The starting design was an antibody Fv, made of a heavy-chain (HC) and a light-chain (LC) variable domain, that sat against a largely helical stretch of a mobilization protein from an Alphaproteobacteria bacterium.

Target sequence, possibly a single domain of the protein: MYIEAATSSGSRMPPQTLPTEDQLAARRQLDEARRALRARKGETRRKIIVGAVVLAQASRDPAFRATLQLLLQQHVTRSIDRELLTDLLAVK

Starting design: VH: QVQLQQSGPELVRPGVSVKISCKGSGHTEVFGLLHWVRQSHVKSLEWIGVILPFFGVANYNQRFKGKATMTVDKSSSTAYLELARLTSEDSAIYYCSRTSPENDGALAYWGQGTTLTVSS VL: DIMLTQSPLSLPVSLGDQASISCRSSQGLVDDDGNTYLEWYLQKPGQSPKLLIYKASNRASGVPDRFSGSGSGTDFILKISRVEAEDLGVYYCFQTLELPHTFGGGTKLEIK

The predicted pose of the binder on its target:
Amino acid sequence: MYIEAATSSGSRMPPQTLPTEDQLAARRQLDEARRALRARKGETRRKIIVGAVVLAQASRDPAFRATLQLLLQQHVTRSIDRELLTDLLAVK
Amino acid sequence: QVQLQQSGPELVRPGVSVKISCKGSGHTEVFGLLHWVRQSHVKSLEWIGVILPFFGVANYNQRFKGKATMTVDKSSSTAYLELARLTSEDSAIYYCSRTSPENDGALAYWGQGTTLTVSS
Amino acid sequence: DIMLTQSPLSLPVSLGDQASISCRSSQGLVDDDGNTYLEWYLQKPGQSPKLLIYKASNRASGVPDRFSGSGSGTDFILKISRVEAEDLGVYYCFQTLELPHTFGGGTKLEIK
Repeated sequence: MYIEAATSSGSRMPPQTLPTEDQLAARRQLDEARRALRARKGETRRKIIVGAVVLAQASRDPAFRATLQLLLQQHVTRSIDRELLTDLLAVK
Repeated sequence: QVQLQQSGPELVRPGVSVKISCKGSGHTEVFGLLHWVRQSHVKSLEWIGVILPFFGVANYNQRFKGKATMTVDKSSSTAYLELARLTSEDSAIYYCSRTSPENDGALAYWGQGTTLTVSS
Repeated sequence: DIMLTQSPLSLPVSLGDQASISCRSSQGLVDDDGNTYLEWYLQKPGQSPKLLIYKASNRASGVPDRFSGSGSGTDFILKISRVEAEDLGVYYCFQTLELPHTFGGGTKLEIK
């Protein structure tokens, strides 16, 4: 990539200090953390939206609810998670 | 609109197995269900079961457990109903049907039916 | 299993008549959400069943307003205000409250 740098202007700039390797590394680390946080919030929002759609379908269609129950029974294995989902795992 | 095309009629002897196909076309709901129903002269309409094609999870009428197996090939948008150890009592027209979200899970789309004749 | 009993088995009519078809369920079809899980289907000769009514009283898209469903609890009625030739065939009620889903035995609407 070719980059042409030019200074124009009649204003005096203060002496520029080049960032140290520690300062550049800290900047990159902060930028990475910000991107990771945005990605995690987006993933959480996606899951909430999908969950809302699935639960709405389950409320309208007993066959879908029963079939979703089978899927959840097969894949939700931790006892704390099954306790959270007791109403969805109950047979009607 | 959703269209369901089923495989052609089958004439088979008792004791064999048969696999009926149901190919969907058009815009299908990702979490829509596919139901299988049969119609015989003696027992009229009977619900066989339902499959959620996205996950391949099926829920069967107890009367058809061990008789019927529902599967899906997502790459071809084709569902299958396999019927095992056929007897003359399995002679019927077999339908696939998909739900529509605007009808709250009712059976809005139907295949044309597949006639199965089991004769000795 | 929930049993659905339809009456009459056969209903002879003249074109333009009002027709009423009954479906009785062995138990109530209302769920905790307040909805009634009963559907009506028409099967014309040589055709697949076609959805007419869902949740006891809602007409499916494209179904003429001469069809109406009513009832709650265990007793349900499908009415056709003015029978037309394209209405002839076999009518089935269908419950979706619980698995297995079950059909009624059918009511044949035919010309006198």

All structures and binding effects here are computed estimates that experiments would have to confirm. Numbering runs sequentially along each chain and follows no antibody scheme. Binder residues carry an HC or LC label, and the others belong to the target.

The heavy chain supplied most of the hydrophobic contact. HC Phe31, HC Leu33 and HC Leu52 gathered around target Phe64, while HC Phe55, HC Val57 and HC Asn59 covered Thr67, Leu70 and Leu71 further along the helix. LC Tyr37 rested on Pro62, and LC Leu99 on Ala63 and Ala66. Salt bridges joined HC Asp104 to Arg60, and LC Asp31 to Arg65 and Lys92. Each variant was built on the best design so far, the incumbent, and its mutations were carried forward only if it improved on that design.

Scoring HC p.Asp104Gly suggested poorer binding to the target. This CDR-H3 aspartate had both leaned on Arg60 and paired with its positive charge. Glycine has no side chain to do either, and it also loosens the backbone. The variant could not be placed reliably on the target, so either loss might have been responsible.

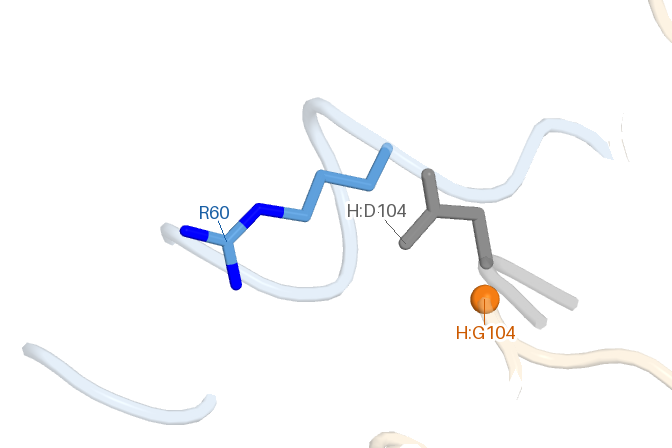
HC p.Asp104Gly beside target Arg60, with the old side chain in gray, the new in orange and target residues in blue, as in all the close-ups. Here and below, any dashes link polar atoms that lie close in one sampled model; only those that persist from model to model count as bonds in the text.

HC p.Leu33Ile + HC p.Asp104Arg + LC p.Asp32Arg seemed to hurt predicted binding. No dependable pose emerged, but charge repulsion was a plausible cause: one arginine replaced the partner of Arg60, and the other replaced an aspartate that had grazed Lys92. The isoleucine's effect against Ala63 and Phe64 could not be separated from theirs.

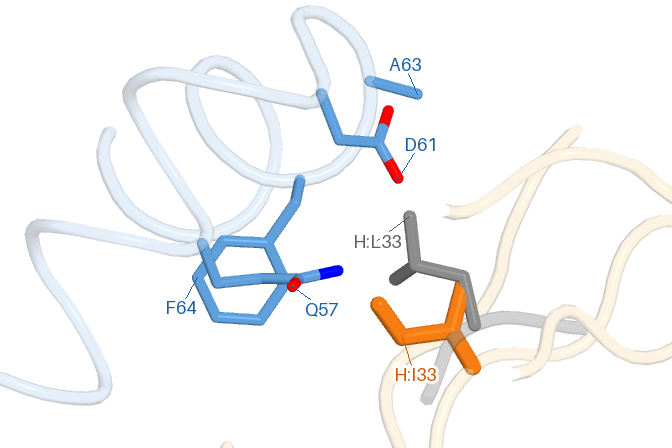
HC p.Leu33Ile, overlaid on the incumbent's pose, with target Gln57, Asp61, Ala63 and Phe64.

The HC p.Asp104Gly + LC p.Tyr37Leu + LC p.Leu99Phe mutant was expected to bind less avidly than the incumbent. It gave up the Arg60 salt bridge and reshaped the side chains that had covered Pro62, Ala63 and Ala66, and its placement was uncertain. Because the glycine had already been unfavorable alone, the result said little about the light-chain mutations.

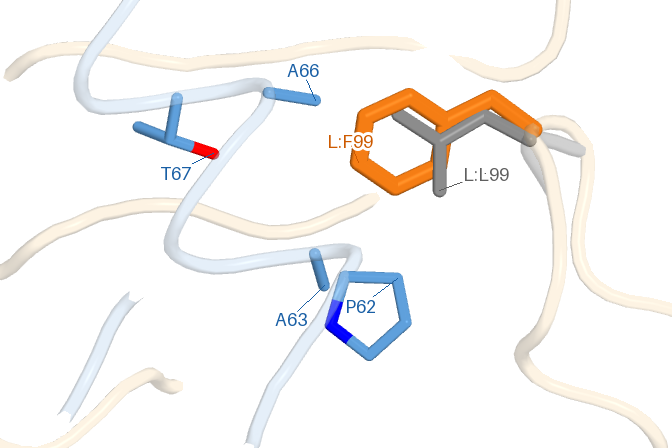
LC p.Leu99Phe, overlaid on the incumbent's pose, with target Pro62, Ala63, Ala66 and Thr67.

The HC p.Val50Gln + HC p.Val57Ser variant was modelled as engaging the target less strongly than the incumbent did. In CDR-H2, HC Val50 had only brushed Thr67, whereas HC Val57 had nestled against Thr67, Leu70 and Leu71. The new contacts could not be established, but a small polar serine would probably cover two leucines poorly.

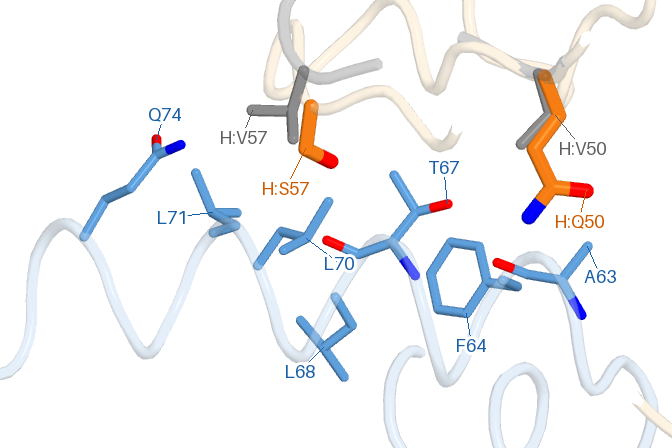
HC p.Val50Gln + HC p.Val57Ser, overlaid on the incumbent's pose, with target residues including Thr67, Leu70 and Leu71.

Calculations on HC p.Val57Phe + LC p.Asp31Glu + LC p.Asp32Glu pointed to weaker binding. These mutations kept a hydrophobe where the binder had met Leu70 and Leu71, and acids where it had met Arg65 and Lys92, but every side chain grew. Fit may have suffered despite the conserved chemistry, although there was no trustworthy pose to check this against.

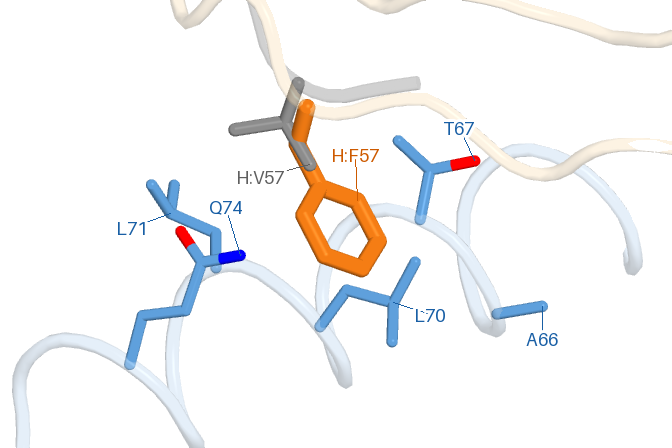
HC p.Val57Phe, overlaid on the incumbent's pose, with target Ala66, Thr67, Leu70, Leu71 and Gln74.

LC p.Val30Gln + LC p.His101Leu appeared to help predicted binding, and this variant became the incumbent. LC position 30 made no lasting target contact before or after, and LC position 101 still only skimmed Ala63. Elsewhere, HC Leu33 gained contact with Thr67, while LC Asp31 lost its salt bridge to Arg65. These shifts did not clearly explain the gain, and neither mutation could be credited alone.

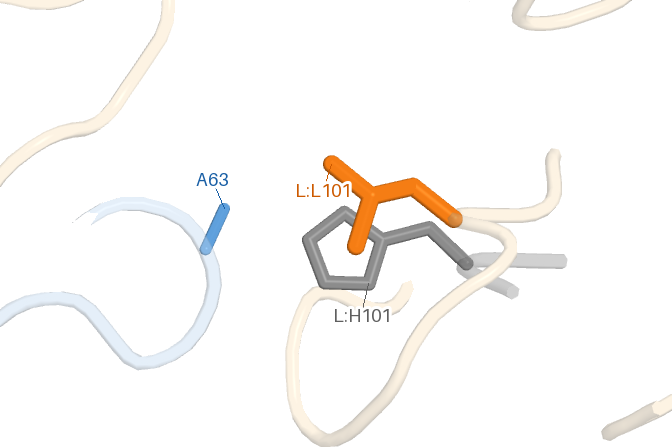
LC p.His101Leu beside target Ala63.

The HC p.Phe55Tyr + LC p.Leu97Phe mutant was predicted to bind far less avidly than the incumbent. HC Phe55 had lain against Leu71, and LC Leu97 had been just within reach of Pro62. A hydroxyl on a greasy contact, or a bulky ring near the proline, could each have been costly, but the variant had no well-defined pose to distinguish them.

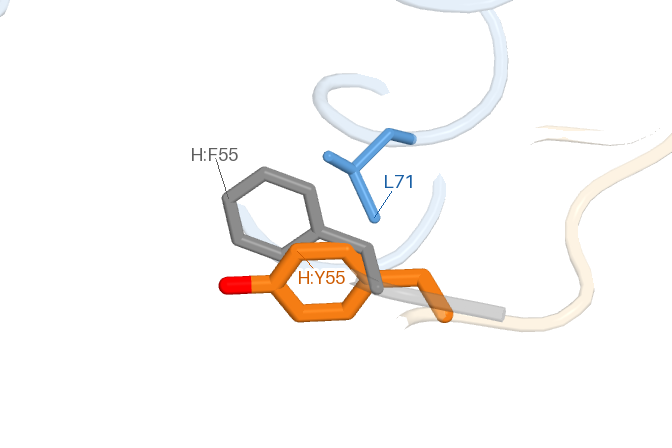
HC p.Phe55Tyr beside target Leu71.

In the model, the HC p.Phe31Val variant engaged the target more strongly than the incumbent did, and so replaced it. The CDR-H1 phenylalanine had contacted target Val50, Val54 and Phe64. Valine kept Val54 and Phe64, released Val50, and picked up Val53 and Gln57, while HC Leu33 lost Thr67. As the only mutation, it earned the credit, probably because a compact branched side chain settled better against this helical surface.

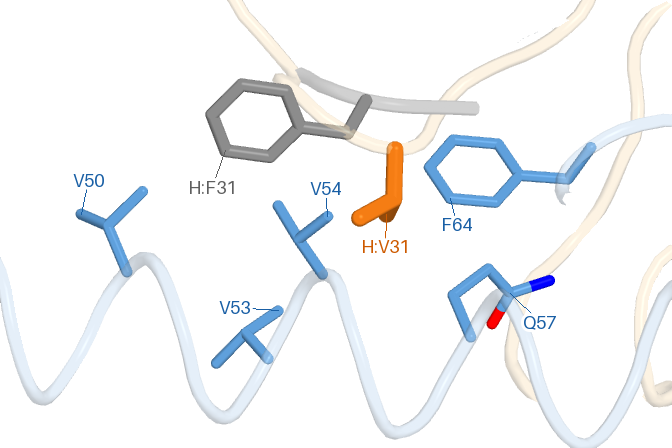
HC p.Phe31Val among target Val50, Val53, Val54, Gln57 and Phe64.

Scoring HC p.Val30Pro + LC p.Lys55Gly suggested much poorer binding. HC Val30 had lightly touched Val54 and Phe64, and LC Lys55 had hydrogen-bonded to the backbone of Arg60. No reliable complex was obtained. Proline restricts a backbone and glycine frees it, so altered loop shapes may have mattered more than these contacts.

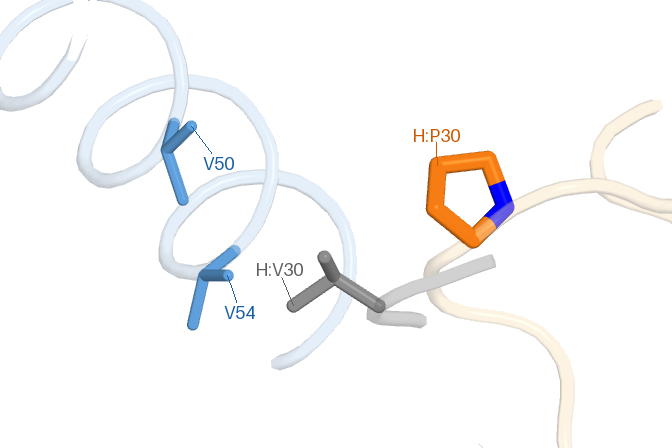
HC p.Val30Pro near target Val50 and Val54.

LC p.Tyr37Val seemed to hurt predicted binding badly. The CDR-L1 tyrosine had lain on Pro62, whereas valine held no steady contact with the target. HC Val57 also lost Thr67, and a new salt bridge from LC Asp32 to Lys92 did not compensate. Aromatic rings stack well against proline, and valine was presumably too short to stand in.

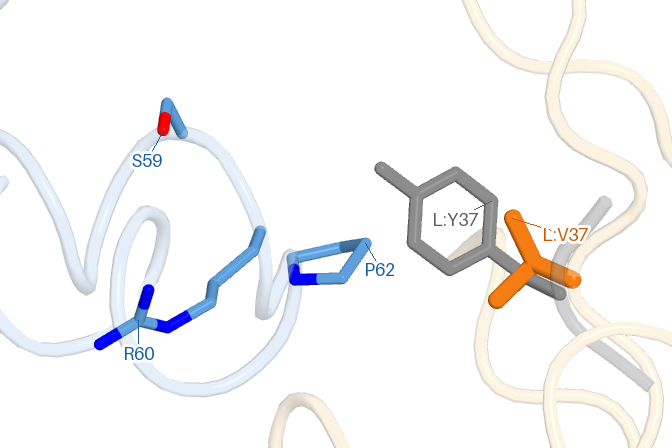
LC p.Tyr37Val near target Ser59, Arg60 and Pro62.

The HC p.Val30Phe + HC p.Leu33Met + LC p.Tyr37Ile mutant was expected to bind less avidly than the incumbent. The phenylalanine reached target Val50, the methionine retained Ala63 and Phe64, and the isoleucine still met Pro62. LC Leu101 took over Ala63 from LC Leu99, and LC Lys55 lost its hydrogen bond to Arg60. An aliphatic contact with Pro62 may have been a poor substitute for a ring, though this variant did not isolate that effect.

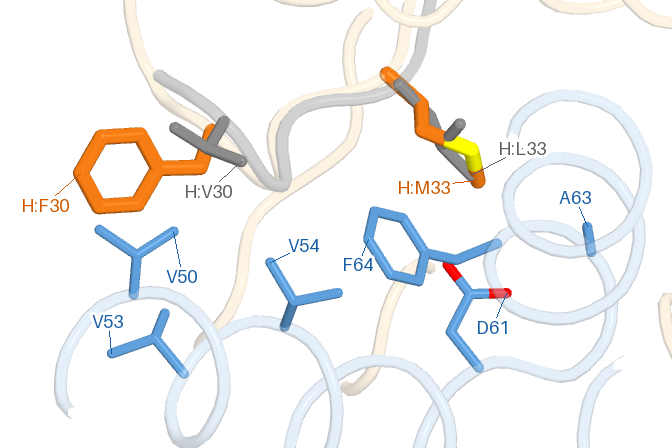
HC p.Val30Phe + HC p.Leu33Met with target Val50, Val53, Val54, Asp61, Ala63 and Phe64.

The HC p.Leu33Ile + HC p.Asn59Leu variant was computed to engage the target far less strongly than the incumbent did. The original side chains had covered Ala63, Phe64 and Leu70, and their replacements could not be positioned with confidence. Isoleucine branches closer to the backbone than leucine and might have crowded this site, but it was never tested alone, and losing the asparagine's amide could equally have mattered.

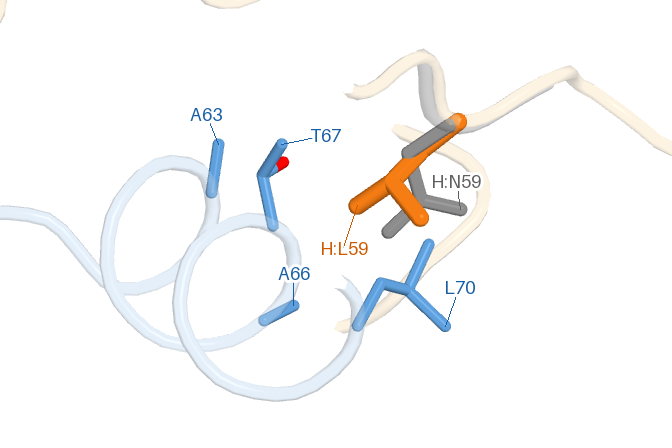
HC p.Asn59Leu, overlaid on the incumbent's pose, with target Ala63, Ala66, Thr67 and Leu70.

Calculations on HC p.Ser100Gln indicated essentially unchanged binding. Neither serine nor glutamine made a persistent target contact, which probably explained the indifference, even within CDR-H3. The incumbent kept its serine.

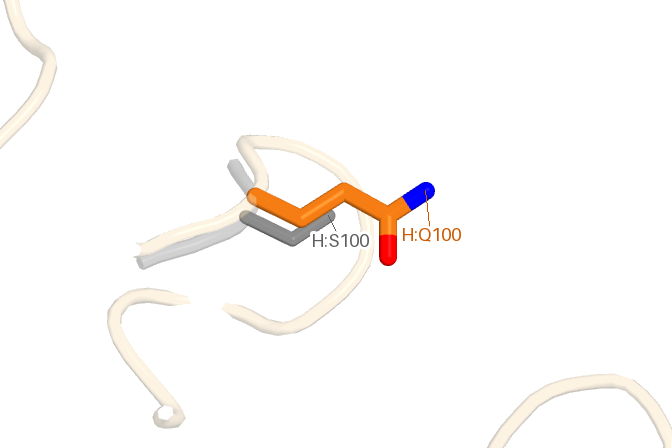
HC p.Ser100Gln, with no target residue near enough to draw.

LC p.Ala60Leu seemed not to matter for predicted binding and was not kept. This CDR-L2 position stayed clear of the target with either side chain. The hydrogen bond from LC Lys55 to the Arg60 backbone disappeared at no evident cost, suggesting that it contributed little.

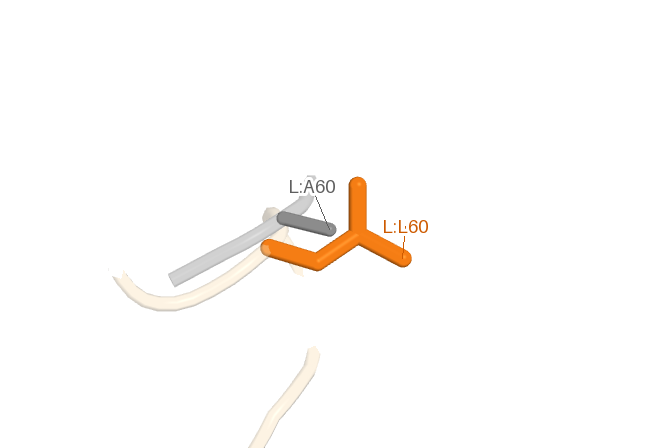
LC p.Ala60Leu, with no target residue in drawing range.

The HC p.Pro101Ala + HC p.Gly105Ser + LC p.Leu101Tyr mutant was predicted to bind less avidly than the incumbent. Yet the serine formed hydrogen bonds to Gln57 and Asp61, and the tyrosine pressed against Ala63 and bonded to its backbone. In exchange, the alanine lost the proline's glancing contact with Gln57, and Arg60 lost both its packing with HC Asp104 and its bond to LC Lys55. New hydrogen bonds must repay the cost of displacing water, and replacing a proline and a glycine may also have disturbed CDR-H3.

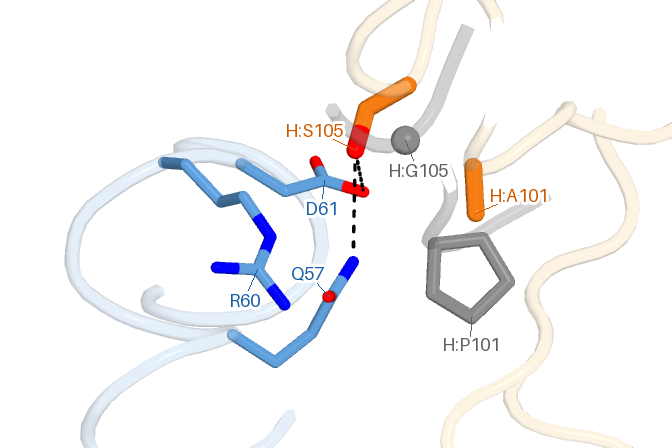
HC p.Pro101Ala + HC p.Gly105Ser with target Gln57, Arg60 and Asp61.

As modelled, the LC p.Tyr37Glu + LC p.Leu97Val variant engaged the target much less strongly than the incumbent did. Both original residues had met Pro62, the tyrosine firmly and the leucine marginally. Although the new arrangement was unresolved, a charged glutamate was an unlikely replacement for a ring against nonpolar proline, in keeping with the earlier losses of this tyrosine.

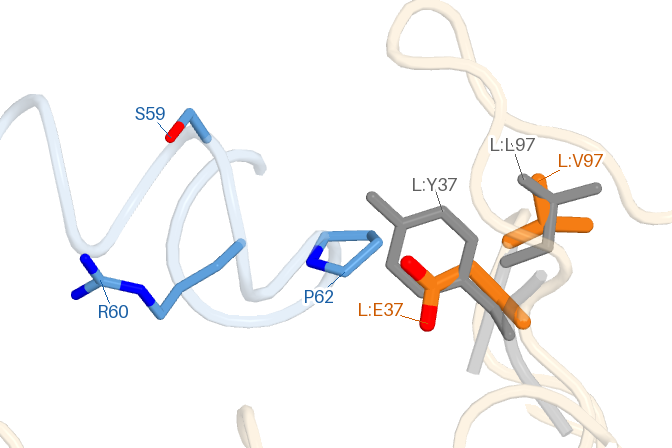
LC p.Tyr37Glu + LC p.Leu97Val near target Ser59, Arg60 and Pro62.

Scoring HC p.Thr28Asn + HC p.Leu33Ala + LC p.Thr96Ile suggested better binding, and all three passed into a new incumbent. The CDR-L3 isoleucine packed against Pro62, which threonine had only grazed. The alanine gave up leucine's hold on Ala63 and Phe64, merely brushing Asp61 and Phe64, and HC position 28 remained out of steady contact. HC Asn59 gained Thr67 and HC Asp104 gained a backbone hydrogen bond with Gln57, while HC Val31 lost Val54 and LC Lys55 lost its bond to Arg60. Better cover of Pro62 and room for the helix to settle were both plausible explanations, but neither was isolated.

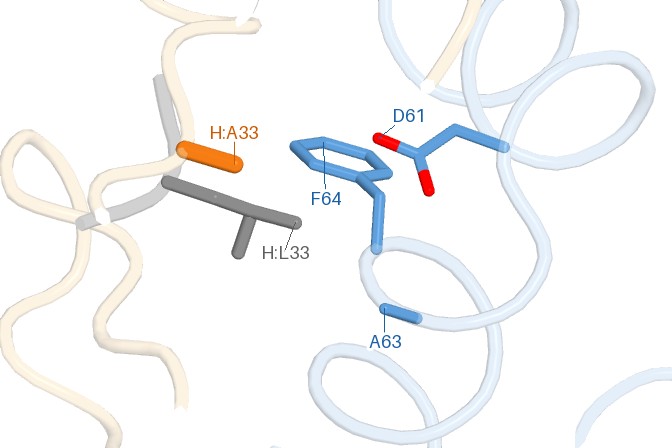
HC p.Leu33Ala with target Asp61, Ala63 and Phe64.

HC p.Leu52Ile + LC p.Tyr37Ser + LC p.Leu101Phe appeared to weaken predicted binding. The isoleucine kept Phe64 and Thr67, the serine lost Pro62, and the phenylalanine reached both Pro62 and Ala63. HC Glu29 and HC Val31 gained hydrogen bonds to Gln57, and HC Val50 met Ala63, but HC Val57 left Leu71 and HC Asn59 left Thr67 and Leu70. The additions apparently could not offset the missing tyrosine and the looser CDR-H2 packing.

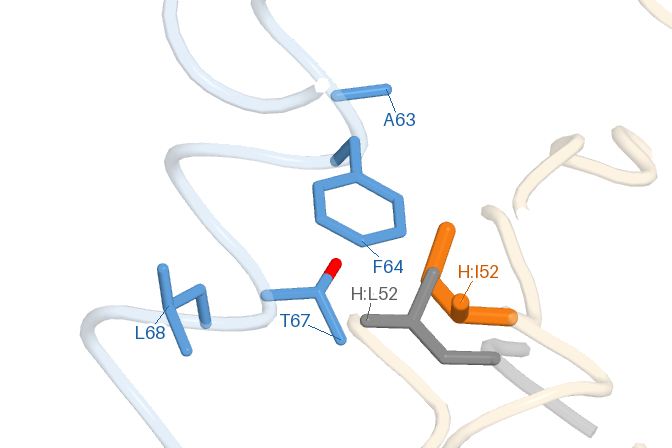
HC p.Leu52Ile with target Ala63, Phe64, Thr67 and Leu68.

The best design overall therefore carried HC p.Thr28Asn + HC p.Phe31Val + HC p.Leu33Ala + LC p.Val30Gln + LC p.Thr96Ile + LC p.His101Leu. Its predicted binding was far better than that of the starting design, with moderate confidence in the modelled interface.

Final design: VH: QVQLQQSGPELVRPGVSVKISCKGSGHNEVVGALHWVRQSHVKSLEWIGVILPFFGVANYNQRFKGKATMTVDKSSSTAYLELARLTSEDSAIYYCSRTSPENDGALAYWGQGTTLTVSS VL: DIMLTQSPLSLPVSLGDQASISCRSSQGLQDDDGNTYLEWYLQKPGQSPKLLIYKASNRASGVPDRFSGSGSGTDFILKISRVEAEDLGVYYCFQILELPLTFGGGTKLEIK

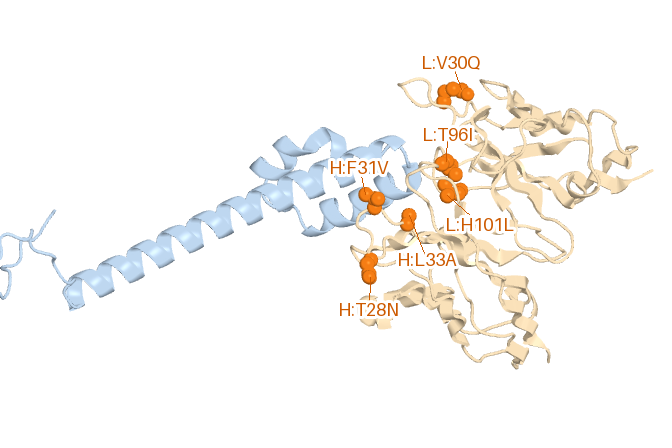
The whole final complex, with the target in pale blue, the binder in pale orange and side chains that differ from the start as orange spheres.

The predictions favored a binder that covered the target's helical surface with closely fitted, mostly nonpolar side chains. Pro62 was best served by the ring of LC Tyr37, with LC Ile96 alongside, and Ala63 and Ala66 were covered by aliphatic LC Leu99. Around Phe64, compact HC Val31 was preferred to phenylalanine, accompanied by HC Leu52 and a small HC Ala33. Aromatic HC Phe55, compact HC Val57 and polar HC Asn59 spanned Thr67, Leu70 and Leu71, while acidic HC Asp104 paired with Arg60.

The clearest changes to avoid, each supported by a single mutation, were removing the ring of LC Tyr37 and removing the acid of HC Asp104. Combined mutations argued more tentatively against polar or bulky replacements for HC Val57, isoleucine at HC position 33, positive charges facing the target's basic residues, and adding or removing proline and glycine in the contacting loops. Extra contacts alone did not ensure better predicted binding when established packing was lost along the way.